A two-helix binder for an HMA domain, mutation by mutation

Target, HMA domain-containing protein from Acidobacteriaceae bacterium (possibly one domain of a longer protein): MTKVDVTFKLSRSLTDDDLKNISRVHAVYGMFTVRVLPSGHELFLEYDAARLSPKEARATLEEHGIPLA
Starting binder, 76 residues: SSAIRMALLAKFEKNGSYFSKINMKRSRIDDLKAEGAKENAKVIKQLEREIAMLDKKVRKVDAEIDALEALEKALQ

Co-folded model of the target and the binder:
């Protein structure tokens, strides 16, 4: 297990549906923490780099409809 | 209603926490299997039991979410 974290910028404000989708990202193998930062413009992600590449981690967020910049 | 929406958001966060714990334990199990599944069988089994308990909590929260969403729809 290799925990890494990264912060992404969001391309728009998040809706309640987006927050539901964010909670469901935690069900993906290798995803540990997904949290909207207080600014409302940034998403914090902690994941297992032994299981997911940075590219795969970003793709997983996008597949859940999360609007990354 | 505002009260239902706040309850839903709290339950989304609770499920996220349970899944986070499950995924950390799954990663540890895979590492332990790679190091030596037979030597680590007892620890792996304990982690699997912990995941099963967390899965049960997730299913309970999912049922609560379904009930709250149905109530919200009925009140619209």
């Amino acid at each position: 297990m290799t925990k890494v974290d990264v912060t992404f910028k969001l391309s728009r404000s998040l809706t309640d549906d987006d927050l539901k989708n964010i909670s469901r990202v935690h069900a993906v193998y290798g995803m540990f923490t997904v949290r909207v930062l207080p600014s409302g413009h940034e998403l914090f992600l902690e994941y297992d780099a032994a299981r997911l590449s940075p590219k795969e981690a970003r793709a997983t967020l996008e597949e859940h409809g999360i609007p990354l910049a | 209603s505002s009260a239902i929406r706040m309850a839903l958001l709290a339950k989304f966060e609770k499920n996220g926490s349970y899944f986070s714990k499950i995924n950390m334990k799954r990663s540890r199990i895979d590492d332990l299997k790679a190091e030596g599944a037979k030597e680590n069988a007892k620890v792996i089994k304990q982690l699997e039991r912990e995941i099963a308990m967390l899965d049960k909590k997730v299913r309970k929260v999912d049922a609560e979410i379904d009930a709250l969403e149905a109530l919200e729809k009925a009140l619209q």

The site on the target combines three kinds of surface. One helix offers Asp16, Leu19, Lys20, Ser23, Arg24, His26 and Ala27. The loop after it runs through Val28, Tyr29, Gly30 and Met31, and strand residues Lys3, Phe32, Thr33, Glu46 and Asp48 complete the patch, with Met1 at its edge. In the computed structure, the starting binder met this surface mostly with its first helix. Arg5, Leu9, Phe12 and Phe19 lay along the target helix, while Ser20, Asn23, Met24, Arg26, Ser27, Asp30 and Asp31 covered the loop and strands. From the second helix, Glu69 paired with target Lys20.

All structures and all trial outcomes below are computational predictions, not measurements. They come from a structure prediction model, and its guesses about binding are presumably reasonable. Each trial was built on the running best, meaning the best design up to that point.

1. Phe19Met and Asn23Gly were tried together, and the pair was inferior by the score, so the starting design remained the running best. Phe19 had packed against target His26 and Ala27. Asn23 had used its side chain to hydrogen-bond to the backbone of His26, Val28 and Met31, and it also touched Phe32. Glycine has no side chain to make those hydrogen bonds, and methionine is not aromatic. The variant was not placed confidently, however, so its new contacts can't be read, and the trial doesn't show which mutation was responsible.

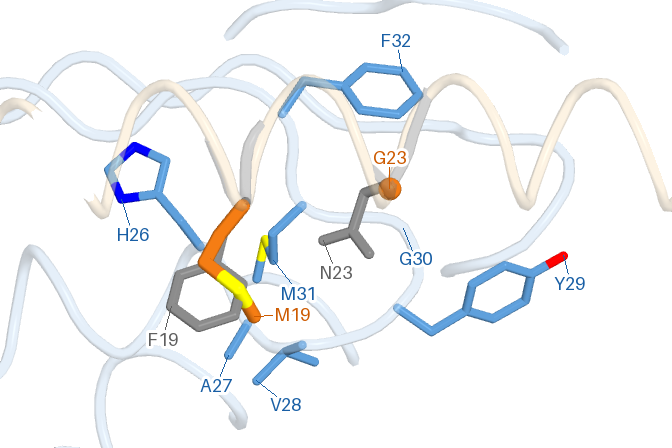
Close-up of Phe19Met and Asn23Gly laid onto the earlier design's pose, with the old side chains gray, the new ones orange and target residues including His26, Val28, Met31 and Phe32 blue. The close-ups each come from a single predicted structure, whose polar contacts are dashed; the description keeps to bonds found in a majority of the models.

2. Asp30Tyr plus Asp31Glu was predicted to bind more weakly than the running best, and neither mutation was kept. Asp30 had hydrogen-bonded to target Tyr29. Its neighbor Asp31 had hydrogen-bonded to the backbone of Met1 and formed a salt bridge with Arg51. Tyrosine removes a negative charge near Arg51, while glutamate keeps the charge on a longer side chain. The loss of charge probably didn't help, though the model gave no reliable view of the new contacts.

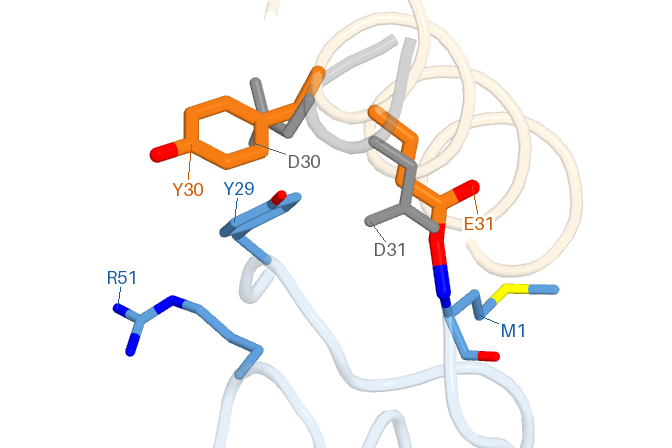
Close-up of Asp30Tyr and Asp31Glu, with target residues Met1, Tyr29 and Arg51.

3. With Phe12Arg and Ser20Leu, predicted affinity decreased, and the running best stood. Phe12 had packed on target Lys20, and Ser20 had both touched Phe32 and hydrogen-bonded to its backbone. Arginine brings a positive charge toward a lysine, and leucine can't replace serine's hydrogen bond. Either change could plausibly have hurt, and the uncertain placement of the variant doesn't say which mattered more.

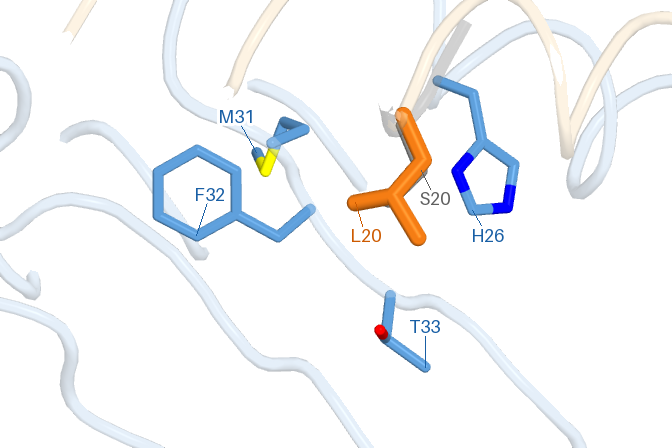
Close-up of Ser20Leu, with target residues His26, Met31, Phe32 and Thr33.

4. Ala70Glu and Leu71Glu left predicted affinity about level, so they were not carried forward. Both positions are on the second helix, and neither had a steady contact with the target before or after. Elsewhere, Asp31 came to rest against Met1 while Met24 lost its contact with Lys3. The likely reason for so little change is that these side chains don't reach the target.

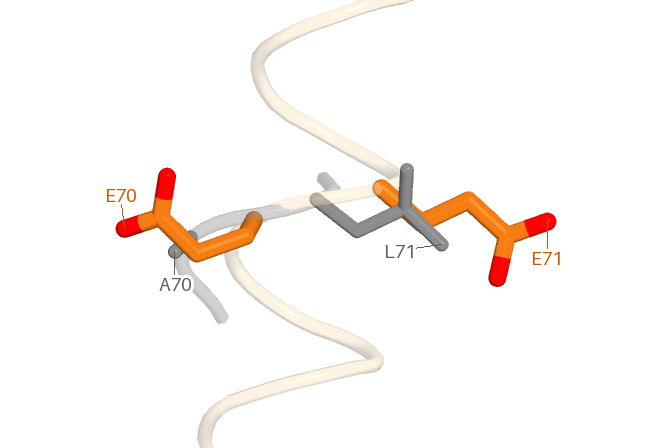
Close-up of Ala70Glu and Leu71Glu on the second helix, with no target residue near enough to be drawn.

5. The next pair, Glu13Asp and Arg26Ile, scored about the same as the running best, which was retained. Position 13 had no steady contact with either residue. At position 26, arginine had packed on target Tyr29, and isoleucine did so too. The positive charge is probably not essential there, since a nonpolar side chain kept the same aromatic neighbor.

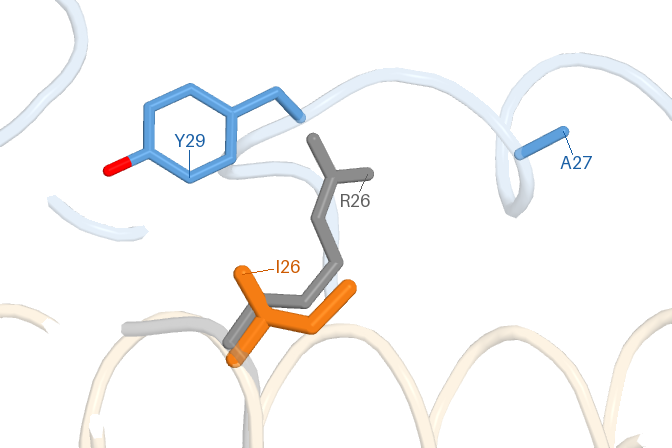
Close-up of Arg26Ile, with target residues Ala27 and Tyr29.

6. Leu9Tyr and Phe12Glu together were inferior by the score, and both were dropped. Leu9 had packed on target Leu19, and Phe12 on Lys20. Glutamate might have been expected to suit a lysine, but it gives up the nonpolar surface of phenylalanine. Tyrosine is also bulkier than leucine, so size may have been a problem at position 9. No dependable contacts were predicted for the pair, which leaves the cause open.

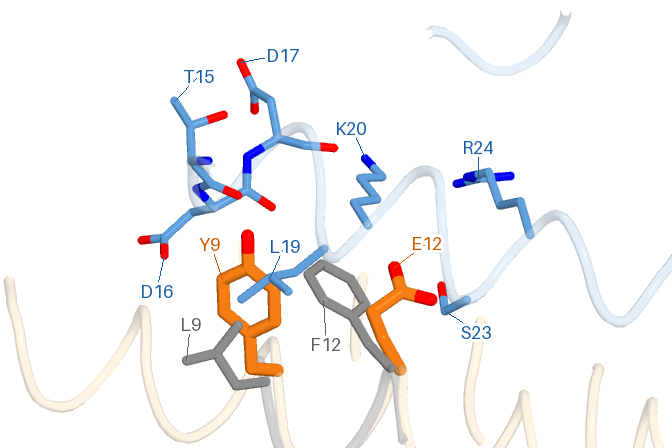
Close-up of Leu9Tyr and Phe12Glu laid onto the earlier design's pose, with target residues including Asp16, Leu19, Lys20 and Arg24.

7. A single mutation, Ser20Asn, was predicted to bind more weakly, so serine stayed. Ser20 was touching Phe32 and hydrogen-bonding to its backbone. Asparagine is polar as well, so polarity alone evidently wasn't enough. Its larger size is a possible reason, but the variant's contacts were too uncertain to confirm that.

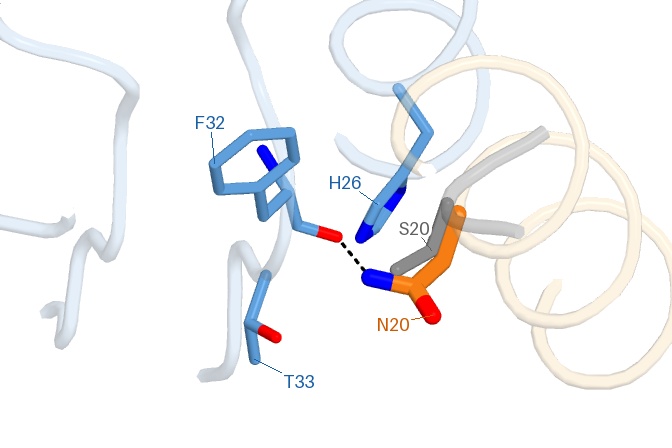
Close-up of Ser20Asn, with target residues His26, Phe32 and Thr33.

8. Phe12Tyr and Ser27Glu lowered predicted affinity, and the running best was unchanged. Phe12 had its contact with Lys20. Ser27 had a hydrogen bond to target Asp48, and its own backbone hydrogen-bonded to Arg51. Glutamate puts a negative charge near Asp48, which probably counted against it. The effect of the added hydroxyl at position 12 can't be isolated.

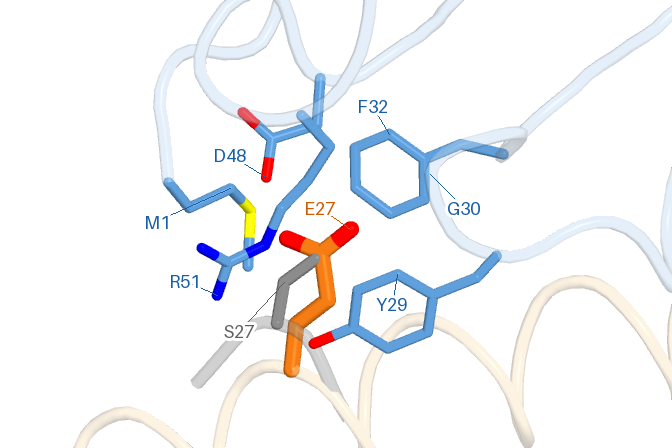
Close-up of Ser27Glu, with target residues including Tyr29, Phe32, Asp48 and Arg51.

9. Ser27Phe, combined with Asp31Glu, was also inferior by the score, and neither mutation was adopted. Phenylalanine can't make the side-chain hydrogen bond that Ser27 made to Asp48, and it is much larger. That is a reasonable suspicion rather than a finding, because Asp31, with its links to Met1 and Arg51, changed at the same time and the new arrangement was not modelled with confidence.

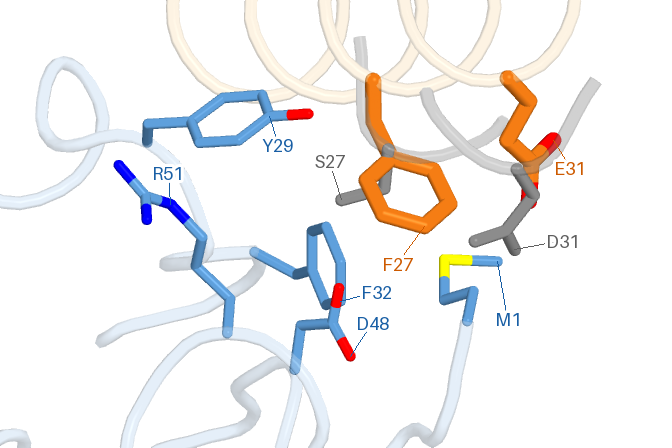
Close-up of Ser27Phe and Asp31Glu, with target residues Met1, Tyr29, Phe32, Asp48 and Arg51.

10. Glu69Gln, tested alone, decreased predicted affinity, and glutamate was kept. Glu69 had been the second helix's one listed contact, a salt bridge with target Lys20. Glutamine is close to glutamate in size but has no charge, so the lost charge pairing is the likely reason.

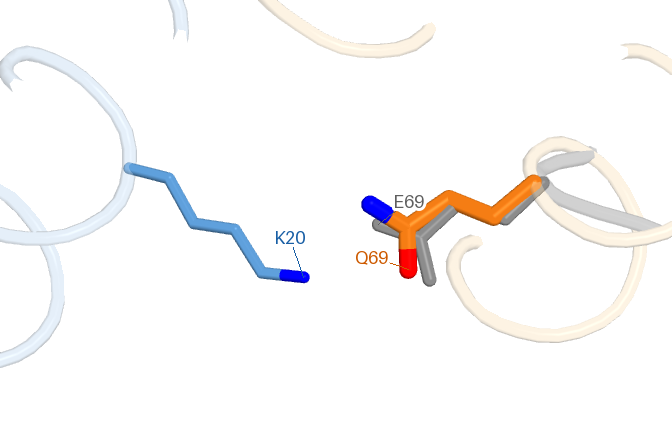
Close-up of Glu69Gln laid onto the earlier design's pose, with target residue Lys20.

11. Phe12Ile and Met24Tyr gave a design predicted to bind far more tightly, and both mutations entered the running best. Ile12 packed on Lys20 and also on Arg24. Tyr24 kept Met24's contacts with Lys3 and Phe32 and added Met1. Asp30 gained a salt bridge with Arg51, and Asp31 packed on Met1, while the salt bridge from Glu69 to Lys20 was lost. An aromatic ring beside Phe32 probably suits this patch, but the trial can't divide the credit between the two mutations.

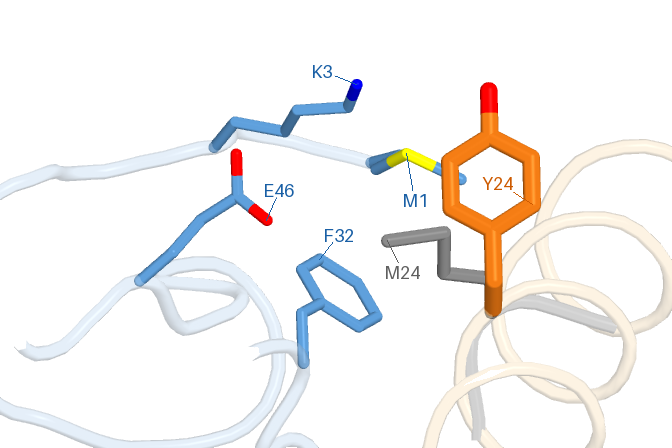
Close-up of Met24Tyr, with target residues Met1, Lys3, Phe32 and Glu46.

12. Phe19Leu and Glu72Arg were superior by the score, and this pair too was carried forward. Leu19 packed on His26 and Ala27 just as Phe19 had. Position 72, on the second helix, went from no steady contact to a salt bridge with target Asp16. Leu9 shifted its packing from target Leu19 to Asp16, the backbone of Gly16 hydrogen-bonded to Ser23, and Ser20 touched His26. The new pairing of opposite charges is a likely contributor, though the trial doesn't separate it from Phe19Leu.

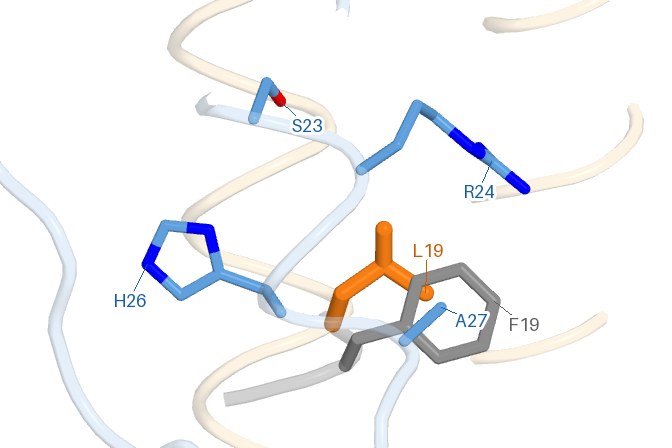
Close-up of Phe19Leu, with target residues Ser23, Arg24, His26 and Ala27.

13. Leu19Tyr and Tyr24Ile were predicted to bind far more weakly, so Leu19 and Tyr24 stayed. In the running best, Tyr24 touched Met1 and Phe32 and hydrogen-bonded to Glu46. Ile24 kept only Phe32. Tyr19 still packed on His26 and Ala27, but the nearby contacts of Leu9, Gly16 and Ser20 gained in the previous trial disappeared. Isoleucine can't make the hydrogen bond to Glu46, which probably explains part of the drop.

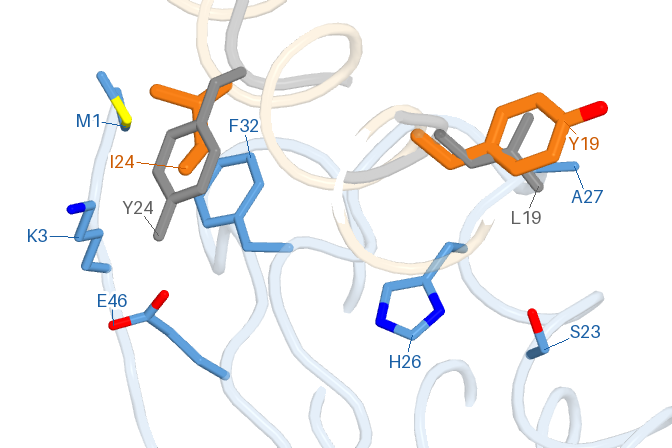
Close-up of Leu19Tyr and Tyr24Ile, with target residues including Met1, His26, Ala27, Phe32 and Glu46.

14. Asn15Ala, a lone mutation, increased predicted affinity and joined the running best. Asn15 had only grazed target Ser23 and Arg24, and Ala15 touched Ser23 just as lightly. Asparagine had no listed hydrogen bond to lose, so a small nonpolar residue was probably tolerated easily. The contacts don't explain why it was actually better.

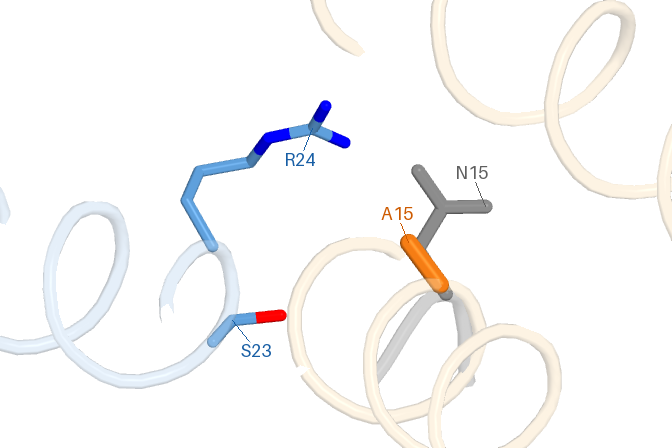
Close-up of Asn15Ala, with target residues Ser23 and Arg24.

15. Ala15Leu and Leu19Phe came out far inferior by the score, and the running best kept alanine and leucine. Leu15 did gain packing on Arg24, and Phe19 stayed against His26 and Ala27. However, Ser20 lost its contact with His26, and Glu69 ended up close to target Asp17, which has the same charge. The larger side chains may have crowded this stretch of helix. Which of them did more harm is unresolved.

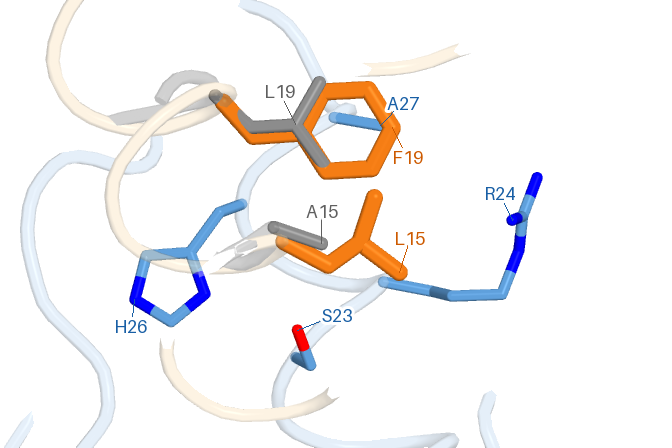
Close-up of Ala15Leu and Leu19Phe, with target residues Ser23, Arg24, His26 and Ala27.

16. Arg5Phe and Asp31Glu were predicted to bind far more weakly, and both were rejected. Arg5 had packed on target Asp16 and formed a salt bridge with it. Asp31 had packed on Met1 and hydrogen-bonded to its backbone. Phenylalanine has no charge to offer Asp16, a probable part of the loss, but the variant lacked a trustworthy placement and Asp31Glu may have added to it.

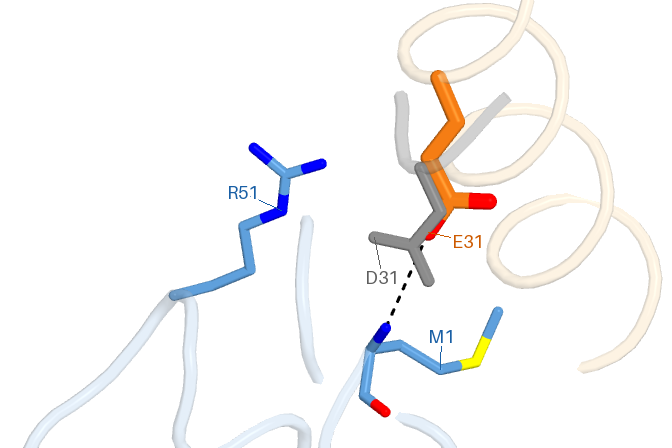
Close-up of Asp31Glu, with target residues Met1 and Arg51.

17. For Leu9Val with Ile12Met, predicted affinity decreased by a large margin, so the running best was left alone. Leu9 had packed on Asp16, whereas Val9 made only slight contact with target Leu19. Met12 packed on Leu19 and Lys20 and kept the backbone hydrogen bond to Ser23 that Ile12 had made. Valine is smaller than leucine and probably fills less of the space at position 9. Even so, these contacts don't fully account for so large a drop.

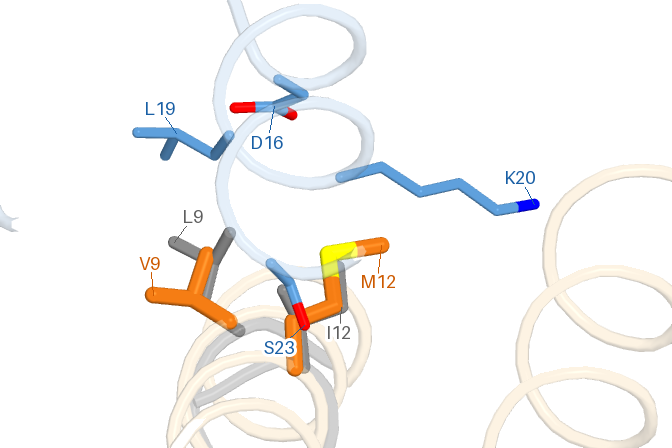
Close-up of Leu9Val and Ile12Met, with target residues Asp16, Leu19, Lys20 and Ser23.

18. Asn23Gly returned, this time alone, and made little difference to predicted affinity, so asparagine was retained. The side-chain hydrogen bonds to the backbone of His26, Val28 and Met31 were gone, leaving a faint touch on Phe32. One would expect a cost from losing them, and the contacts don't explain why none appeared.

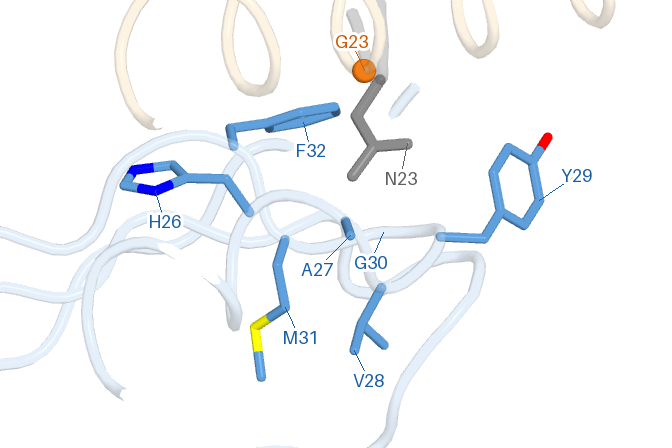
Close-up of Asn23Gly, with target residues including His26, Val28, Met31 and Phe32.

19. Glu69Arg was inferior by the score, and glutamate kept its place. Glu69 was again in a salt bridge with target Lys20. Arg69 found a new partner in Asp17 and packed on Lys20, but its positive charge now sat close to that lysine. Repulsion between like charges probably outweighed the new pairing.

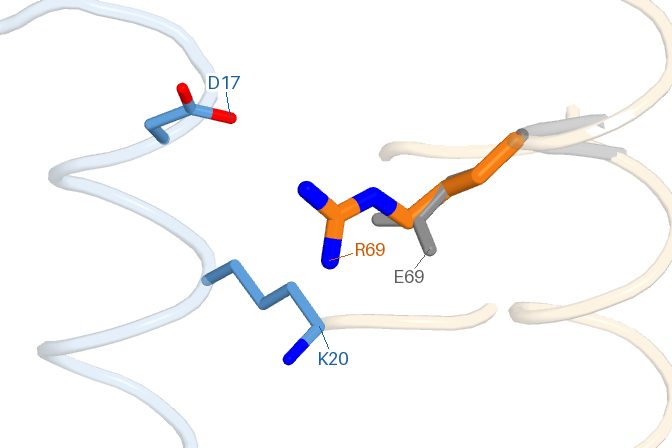
Close-up of Glu69Arg, with target residues Asp17 and Lys20.

The best design overall was the one reached with Asn15Ala. It carries Phe12Ile, Asn15Ala, Phe19Leu, Met24Tyr and Glu72Arg, and it is predicted to bind far more tightly than the start.

Final binder: SSAIRMALLAKIEKAGSYLSKINYKRSRIDDLKAEGAKENAKVIKQLEREIAMLDKKVRKVDAEIDALEALRKALQ

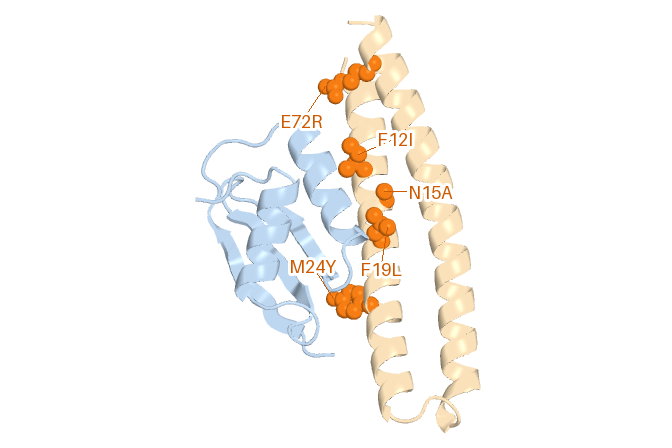
The whole final complex, with the target pale blue, the binder pale orange and the side chains that differ from the start shown as orange spheres.

What this target wants from a binder, as far as these predictions go, is a first helix with modest nonpolar side chains along the target helix and well-placed polar ones over the loop and strands. They favor leucine at 9 and 19, isoleucine at 12 and alanine at 15. Swaps to bulkier residues at 9, 15 and 19 were tried only in pairs that lost, so the warning against bulk is reasonable but not isolated.

At position 24 they favor tyrosine, which can touch Phe32 and hydrogen-bond to Glu46, though it too was only ever changed alongside another residue. Small serines look best at 20 and 27, next to Phe32 and Asp48. Asparagine at 20 was predicted to be worse on its own, while the replacements at 27 were tested only in pairs.

Charge should be matched to the target. Glutamate at 69 suits Lys20, and both single replacements there were predicted to be worse. Arginine at 5 and 72 can pair with Asp16, though neither was tested alone. Aspartate at 31 is the safer choice near Met1 and Arg51, since glutamate lost every time, always with a partner mutation.

Some positions look more forgiving. Asn23 could become glycine in the later design at little predicted cost, Arg26 could become isoleucine in the starting one, and positions 13, 70 and 71 made no steady contact. The predictions favor leaving the serines, Asp31 and Glu69 alone and exploring those freer positions instead.